Side-chain swaps in a minibinder against an aldo/keto reductase

The target is an oxidoreductase of the aldo/keto reductase family, and the sequence used may be one domain of it. The site consists mostly of loops bearing aromatic, aliphatic and polar side chains, with an aspartate and a lysine contributed by helices. All structures and binding outcomes here are computed, and none of the binders has been made or assayed.

Target sequence: MVNIPTFKLNDGNEIPSFGFGTFQIPADGTTYQAVKNALAAGYRHIDTATAYFNEQEVGKAIKDSGIPRDQIWVTSKLWLQDYAYEDAKKAIDLSLKKLGLDYMDMYLIHQPYGKVDEAWKALEEAQKAGKIRSIGVSNMTPKIWNKFVPSFDVMPAVNQVEFNPYFQQKELRQNHG

Starting binder, 63 residues: MQRYVMTIRQEDLPSVELIILRLISLRRDGDDYVVDYIADNGEPKRFEDEVDEVTVRPENPND

Modelled complex:
């Protein structure tokens, strides 16, 4: 039994505070094995993205883990080339198909450029349709946040800072320090 | 097949990179960059935003 602390989001959902990121892990079987090992080690939050090109292996590892789906938090992200409204709707469905899931726990606007408002509308509709539980943004500065977020019907549940290995390690050291 | 990297730069923020198959056009329209390109899945796409710079280069540094 593994017990991971959670944070309560503004939509009432509880996200595991600790997640396993798949950034730059190749989709040559390496992502599959890494995610399977992370789940075996007790991780219950797996973070991927369209732009990582490894969603299929993430989904396979989750399925093969034998862990009930509702005990795993899956985050993916919409890539900026698909922010036009119709493209975003297709991209959401494609991520679900690649992951082999009926829903994602979280889906984020990955970068804050381009047709962010159109992409967000698609995410709001997908949330209402039950395809995504929590919707959020990433890498928004206060200036960009103020440009878009006041017009959103659903408030973003998170603003995830673009993770890199140095930044994540710095946060962990401060928290344990 | 040769792929390219489109780089978006804004202020002091880390640049954003995406892989594309081909640049169709890159121009300014008022304060916006407008970029028509073929995405890595072969679909035509448009990027449009008021950013500081958009550049395109070959993905392989030895190309």
């Amino acid at each position: 039994m593994v017990n991971i602390p959670t944070f309560k989001l503004n939509d009432g959902n509880e996200i595991p505070s600790f997640g396993f990121g798949t950034f730059q892990i190749p989709a040559d079987g390496t992502t599959y094995q890494a995610v399977k090992n992370a789940l075996a080690a007790g991780y219950r939050h797996i973070d991927t993205a369209t732009a990582y090109f490894n969603e299929q292996e993430v989904g396979k590892a989750i399925k093969d883990s034998g862990i009930p789906r509702d005990q795993i938090w899956v985050t993916s992200k919409l890539w900026l080339q698909d922010y036009a409204y119709e493209d975003a709707k297709k991209a959401i469905d494609l991520s679900l198909k690649k992951l082999g899931l009926d829903y994602m726990d979280m889906y984020l606007i990955h970068q804050p450029y381009g047709k962010v408002d159109e992409a967000w509308k698609a995410l709001e509709e997908a949330q209402k349709a039950g395809k995504i539980r929590s919707i959020g943004v990433s890498n928004m500065t206060p200036k960009i946040w103020n440009k878009f977020v006041p017009s959103f019907d659903v408030m973003p549940a998170v603003n995830q800072v673009e993770f890199n290995p140095y930044f994540q390690q710095k946060e962990l050291r401060q928290n344990h320090g | 097949m040769q792929r390219y990297v489109m780089t978006i730069r804004q202020e002091d923020l880390p640049s954003v990179e995406l892989i594309i198959l081909r640049l169709i056009s890159l121009r300014r329209d008022g304060d916006d960059y407008v970029v028509d390109y073929i995405a890595d899945n072969g679909e035509p796409k448009r990027f449009e935003d008021e950013v500081d710079e958009v550049t395109v280069r070959p993905e392989n540094p030895n190309d």

At the start, binder Val16 and Leu18 on the second strand and Phe47 on the fourth together cover target Trp79, Leu80, Gln111 and Tyr113. From the binder's loops, Gln10 and Val51 also rest on Tyr113, Leu13 meets target Thr141, and Asp40 hydrogen-bonds to target Gln81. Binder Lys45 and Asp49 form salt bridges. Each variant is built on and compared with the working design, the best so far, which is initially this sequence.

The first variant combines Val16Ser and Leu18Trp, and the modelled interaction gets weaker. Val16 packs against target Trp79, Gln111 and Tyr113, whereas serine reaches only Gln111, to which it hydrogen-bonds. Trp18 keeps the leucine's contacts with target Trp79 and Leu80 and adds a hydrogen bond to Gln81. The new bonds may not repay the lost aromatic packing, although the two swaps cannot be judged separately.

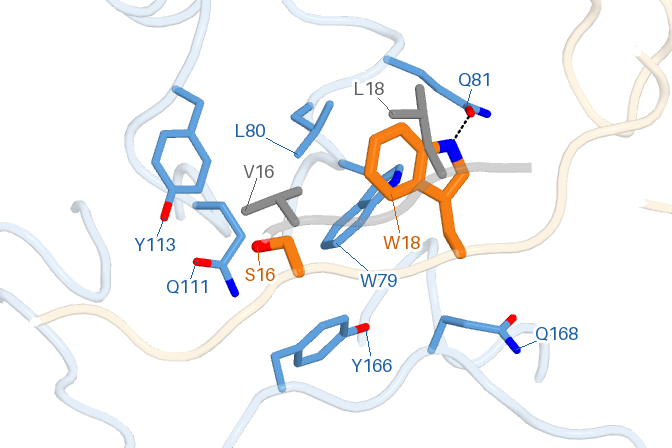
Val16Ser and Leu18Trp near target Trp79, Leu80, Gln81, Gln111 and Tyr113, with old side chains gray, new ones orange and target residues blue. Each close-up shows one of several predicted models, with close polar atoms joined by dashes; the text goes by what most predictions agree on, which may be fewer bonds.

Ile8Val with Asp49Pro is predicted to diminish binding. Val8, on the first strand, settles against target Tyr113, which isoleucine only grazes. Proline gives up Asp49's hydrogen bond to the backbone of target Gly114 and its salt bridge to target Lys147, though binder Glu50 picks up that lysine. The missing backbone bond and proline's poor fit in a strand are plausible costs.

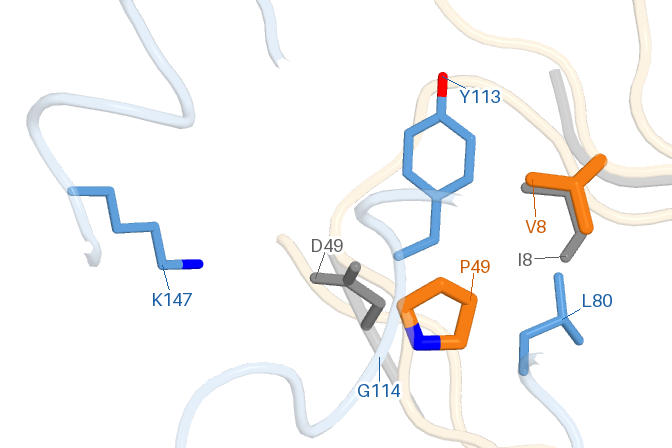
Asp49Pro and Ile8Val with target Leu80, Tyr113, Gly114 and Lys147.

With Ala39Tyr, the modelled interaction becomes much weaker. Ala39, on the third strand, only brushes target Gln81, and the tyrosine variant has no reliable placement on the target. A large ring may simply not fit here.

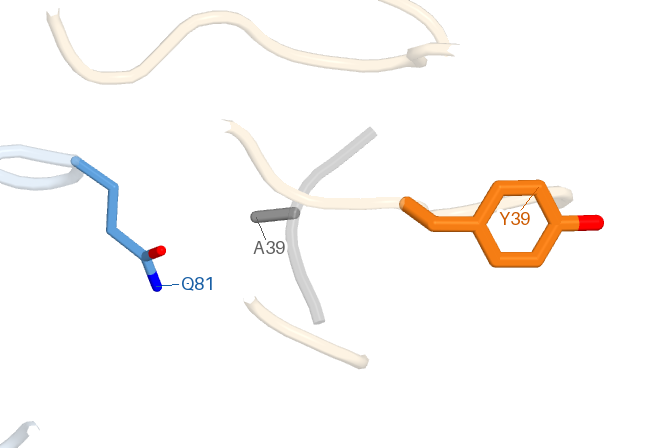
Ala39Tyr beside target Gln81, with the variant laid onto the earlier design's pose.

Glu11Gln and Asp49Leu together sharply diminish predicted binding. Loop residue 11 loses a faint contact with target Lys143. Leu49 packs on target Tyr113 but no longer engages Gly114 or Lys147, and binder Leu18 and Phe47 shift toward target Gln81, leaving Leu80 and Tyr113 respectively. This rearrangement suggests that Asp49's polar contacts help hold the binder in register.

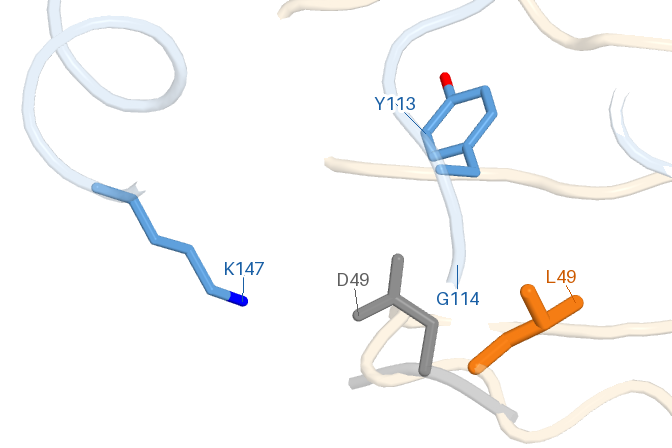
Asp49Leu with target Tyr113, Gly114 and Lys147.

Pairing Lys45Gln with Glu48Trp also leaves the modelled interaction far weaker, with no dependable docking arrangement. Lys45 bridges target Asp82 and Asp87, which neutral glutamine cannot do, while Glu48 makes only glancing contact with target Gly114. Lost charge, added bulk or both could be responsible.

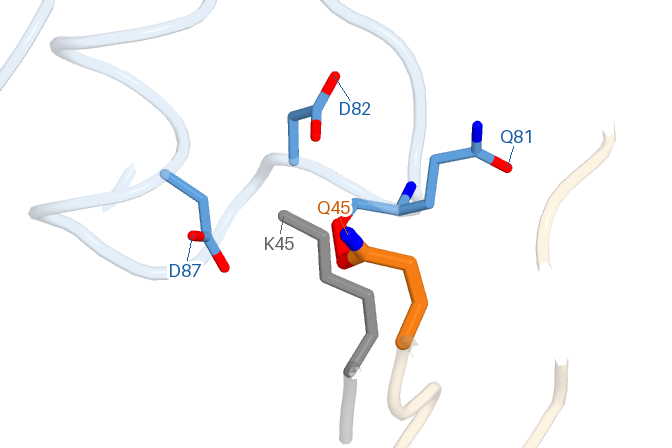
Lys45Gln with target Gln81, Asp82 and Asp87.

Ala39Asp leaves predicted binding about the same and is not kept. The new carboxylate lies near the like charge of target Asp82, and binder Lys45 trades its bridge to target Asp87 for a hydrogen bond to the Gln81 backbone. Since position 39 tolerates aspartate, size is the likelier problem with tyrosine.

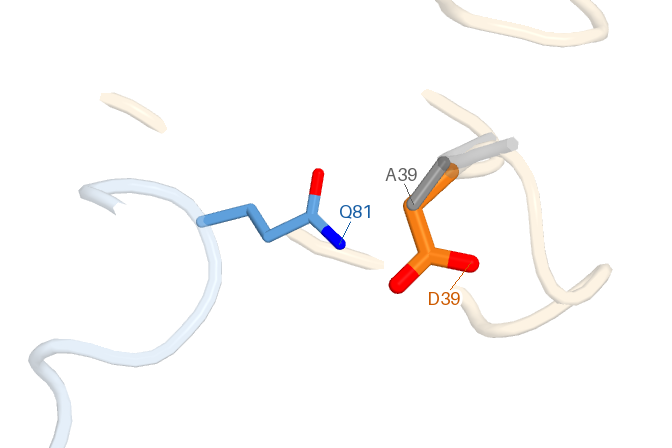
Ala39Asp beside target Gln81.

The variant carrying Leu18Ile and Val51Ala is predicted to diminish binding greatly. Ile18 retains target Leu80 but exchanges Trp79 for Gln81, and Ala51 no longer holds onto target Tyr113. Both aromatic rings thus lose some hydrophobic cover, which probably accounts for the decline.

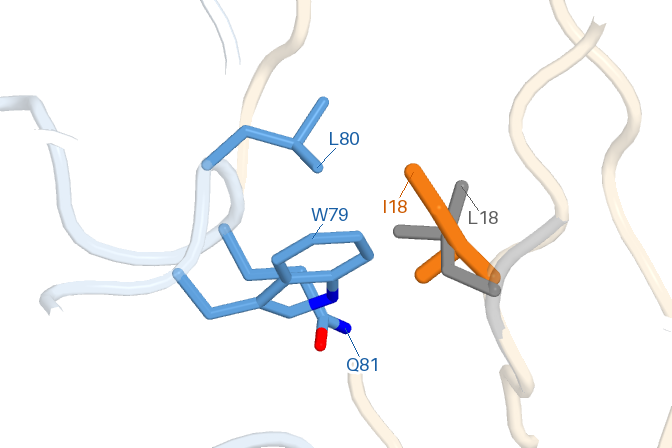
Leu18Ile with target Trp79, Leu80 and Gln81, with the old binder laid onto the new pose.

With Glu11Asp and Glu50Asp, the modelled interaction gets stronger, and this variant becomes the working design. Asp11 drops the marginal contact with target Lys143. Asp50 forms a salt bridge to target Lys147, where Glu50 has no lasting partner, and binder Asp49 gains packing on target Tyr113. The shorter side chain may position its charge better, but the gain belongs to the two loop swaps jointly.

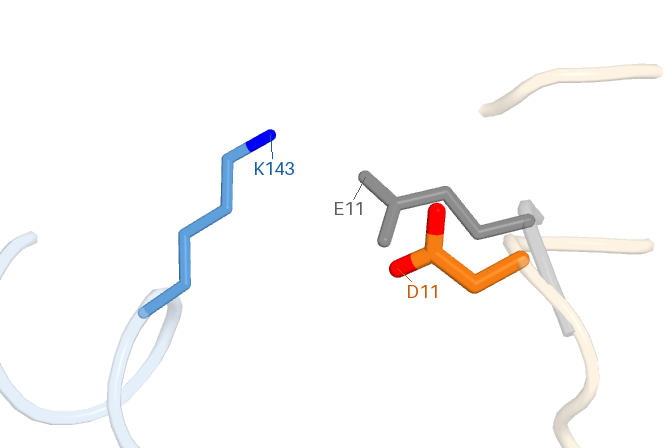
Glu11Asp near target Lys143.

Gln10Phe weakens the modelled interaction. Phenylalanine keeps the glutamine's packing on target Tyr113 and also reaches target Ile144, while binder Asp49 picks up a salt bridge to target Lys147. These contacts look favorable and do not explain the result.

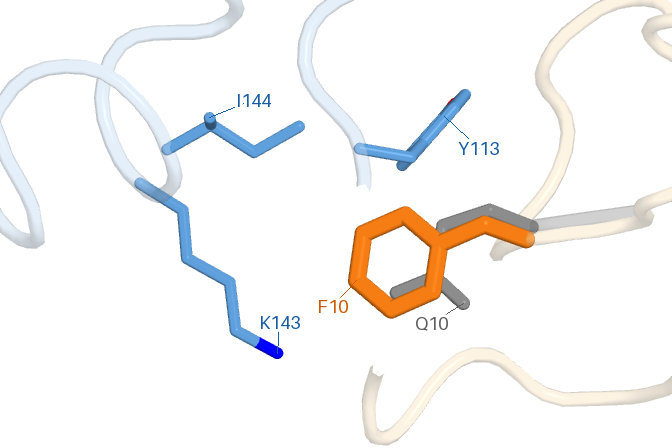
Gln10Phe with target Tyr113, Lys143 and Ile144.

A large drop in predicted binding follows Tyr37Glu, and the binder's position on the target becomes uncertain. Tyr37 makes little more than passing contact with target Gln81, so direct packing seems an insufficient explanation. The ring may support the binder's sheet, or the added negative charge may be unwelcome near the target's aspartates.

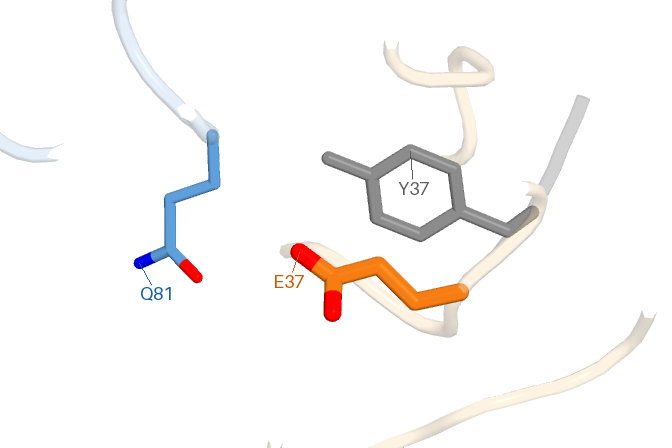
Tyr37Glu beside target Gln81.

Leu18Glu with Val51Ile makes the modelled interaction much weaker, and no trustworthy complex emerges. Glutamate puts a charge where leucine covers target Trp79 and Leu80, and burying a carboxylate is generally costly. The slightly larger side chain at position 51, next to target Tyr113, may also contribute.

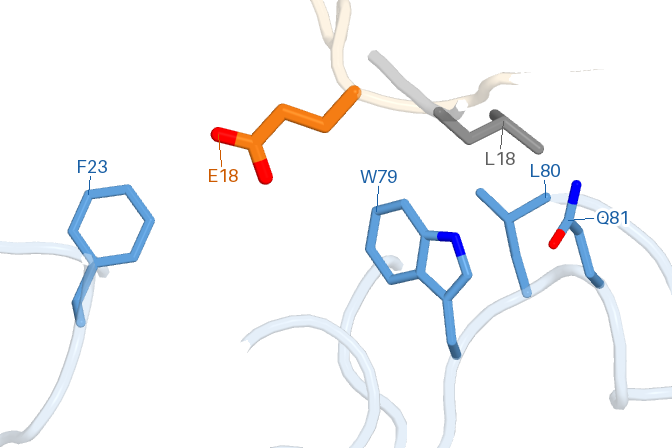
Leu18Glu with target Phe23, Trp79, Leu80 and Gln81.

Together, Leu18Ser and Lys45Met are predicted to diminish binding. Ser18 touches and hydrogen-bonds to target Trp79 but lets go of Leu80. Met45 lies against target Asp87 without the charge needed to pair with it or Asp82. Each swap removes a well-matched contact, so either could underlie the loss.

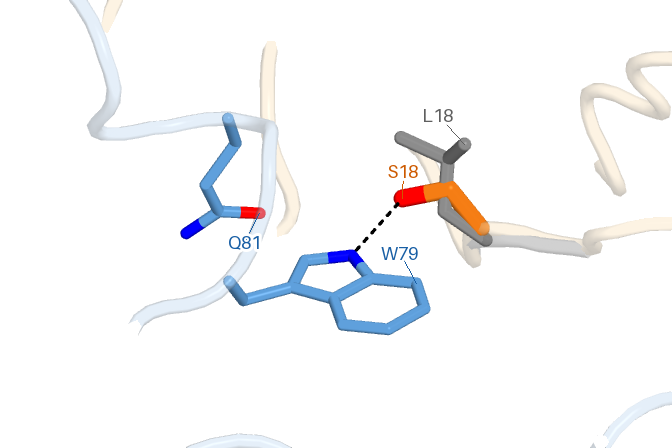
Leu18Ser with target Trp79 and Gln81, with the old binder laid onto the new pose.

Lys45Asn on its own gives a weaker modelled interaction. A hydrogen bond to the backbone of target Gln81 replaces the salt bridges to Asp82 and Asp87. Binder Asp40 also loses its bond to Gln81, and Asp49 its packing on target Gly114. This single swap supports the inference that a long, positive side chain anchors this part of the interface.

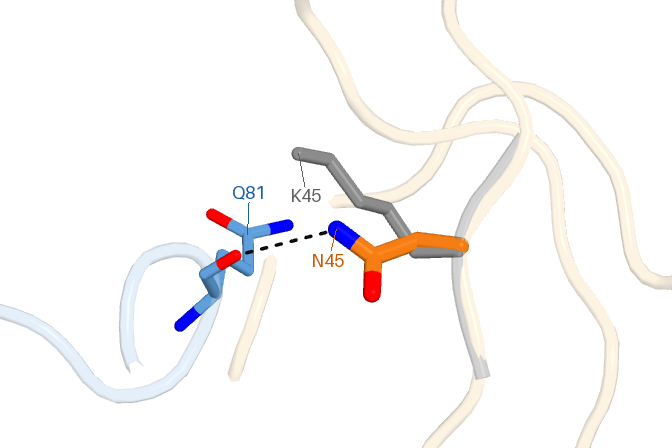
Lys45Asn beside target Gln81, with the old binder laid onto the new pose.

Predicted binding falls steeply with Lys45Tyr and Val51Met, a variant that cannot be placed with confidence. Tyrosine removes the positive charge facing target Asp82 and Asp87, and methionine lengthens the side chain beside target Tyr113. The result fits the other swaps at these positions without separating their effects.

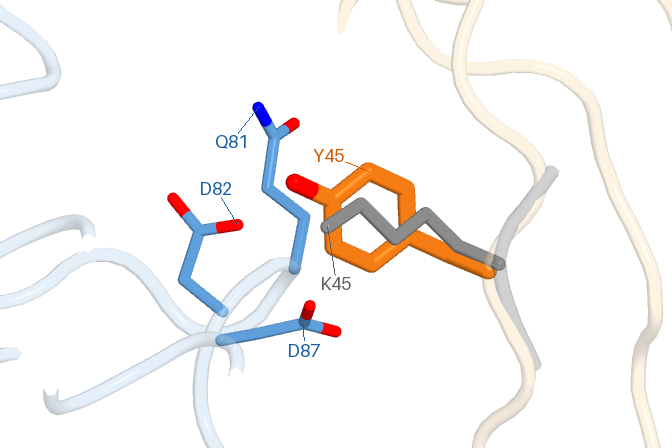
Lys45Tyr with target Gln81, Asp82 and Asp87, with the variant laid onto the earlier design's pose.

Under Val16Leu and Asp40His, the modelled interaction gets weaker. Leu16 keeps target Gln111 and Tyr113 but loses Trp79, and His40 packs on target Phe53 instead of hydrogen-bonding to Gln81. New salt bridges from binder Asp11 to target Lys143 and from binder Asp49 to target Lys147 evidently do not compensate. As with serine, replacing Val16 coincides with lost contact to Trp79.

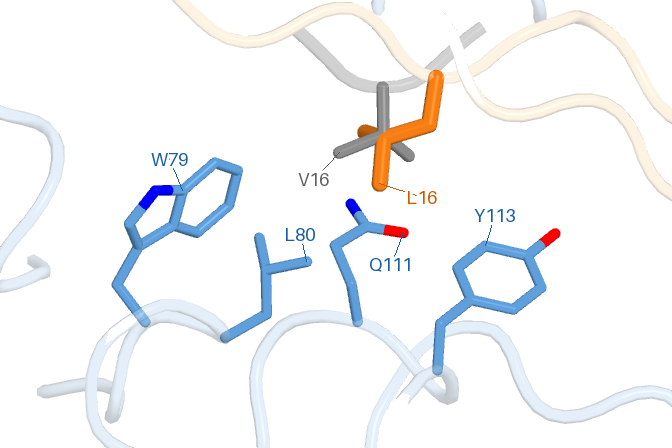
Val16Leu with target Trp79, Leu80, Gln111 and Tyr113.

Glu17Arg is predicted to boost binding and joins the working design. Both side chains at this second-strand position merely skim target Trp79, so the contacts do not account for the gain. Reversing a charge on an acidic binder might improve long-range electrostatics or steady its sheet.

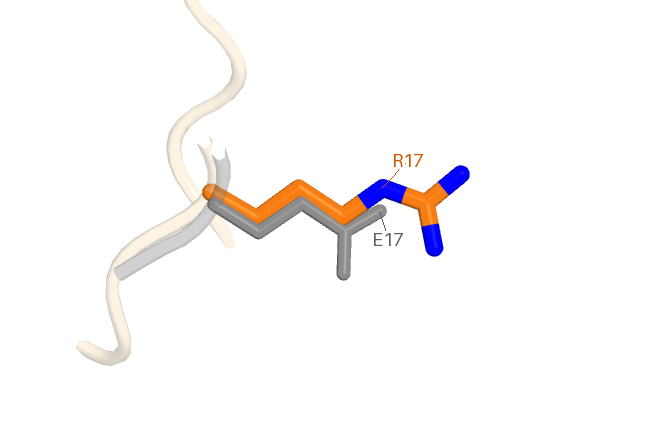
Glu17Arg, with no target residue close enough to be drawn.

Glu43Asp leaves the modelled interaction essentially unchanged and is not carried forward. The shorter side chain withdraws from the like charge of target Asp87 and finds no other partner. That apparent repulsion therefore seems to cost little.

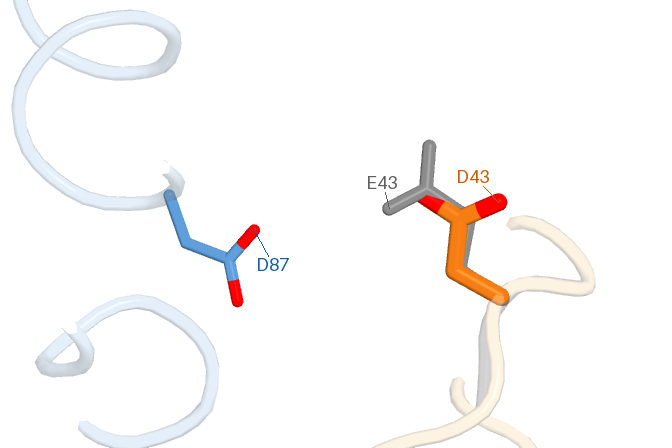
Glu43Asp near target Asp87.

Asp32Asn with Asp50Glu makes no clear difference to predicted binding, so the working design stands. Residue 32 has no persistent contact with the target in either form, while restoring Glu50 removes its position's salt bridge to target Lys147. Unless Asn32 offsets the loss, this bridge is dispensable here, which cautions against crediting it with the earlier gain.

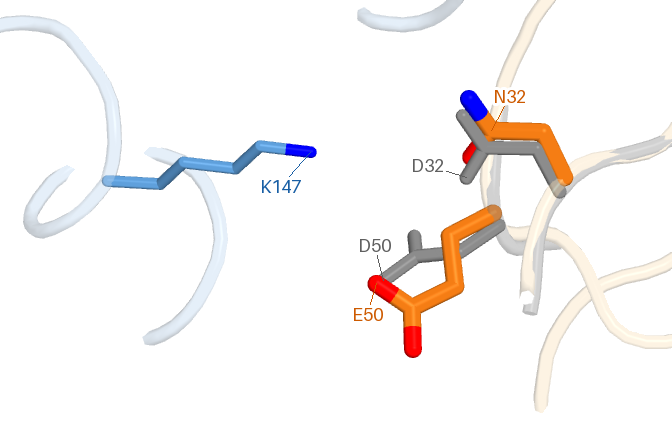
Asp50Glu and Asp32Asn, with target Lys147.

The best design overall carries Glu11Asp, Glu17Arg and Glu50Asp. Its modelled interaction is stronger than that of the starting binder, and its interface is predicted with confidence.

Final binder: MQRYVMTIRQDDLPSVRLIILRLISLRRDGDDYVVDYIADNGEPKRFEDDVDEVTVRPENPND

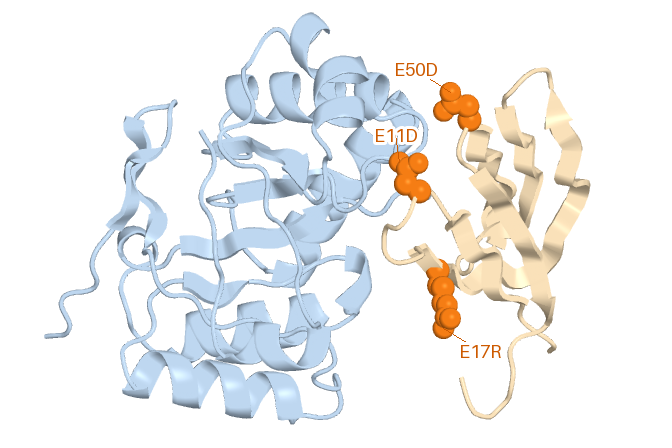
The whole final complex, with the target pale blue, the binder pale orange and side chains that differ from the start as orange spheres.

For this target, the predictions favor close-fitting hydrophobic cover over Trp79, Leu80 and Tyr113. The binder supplies it through Val16, Leu18, Phe47 and Val51, supported by Ile8 and Gln10, with Leu13 on target Thr141. No variant replacing Val16, Leu18 or Val51 matches the working design, even with similar side chains, although each carries a second swap. Phe47 and Leu13 are untested.

Around that patch, the predictions favor lysine at binder position 45, facing target Asp82 and Asp87, and aspartate at 49, bonded to the backbone of target Gly114. Aspartate at 40, bonded to target Gln81, is also worth keeping, on thinner evidence. The modelled gains come from the periphery, through arginine at 17 and the aspartates at 11 and 50 taken together, and their causes remain uncertain.

The swaps to avoid, on these predictions, are those that neutralize Lys45, strip the polar group from position 49, make positions 16 or 18 polar, put a bulky ring at 39 or replace Tyr37 with an acid. Extra contacts alone, as with phenylalanine at 10, are no assurance of stronger predicted binding.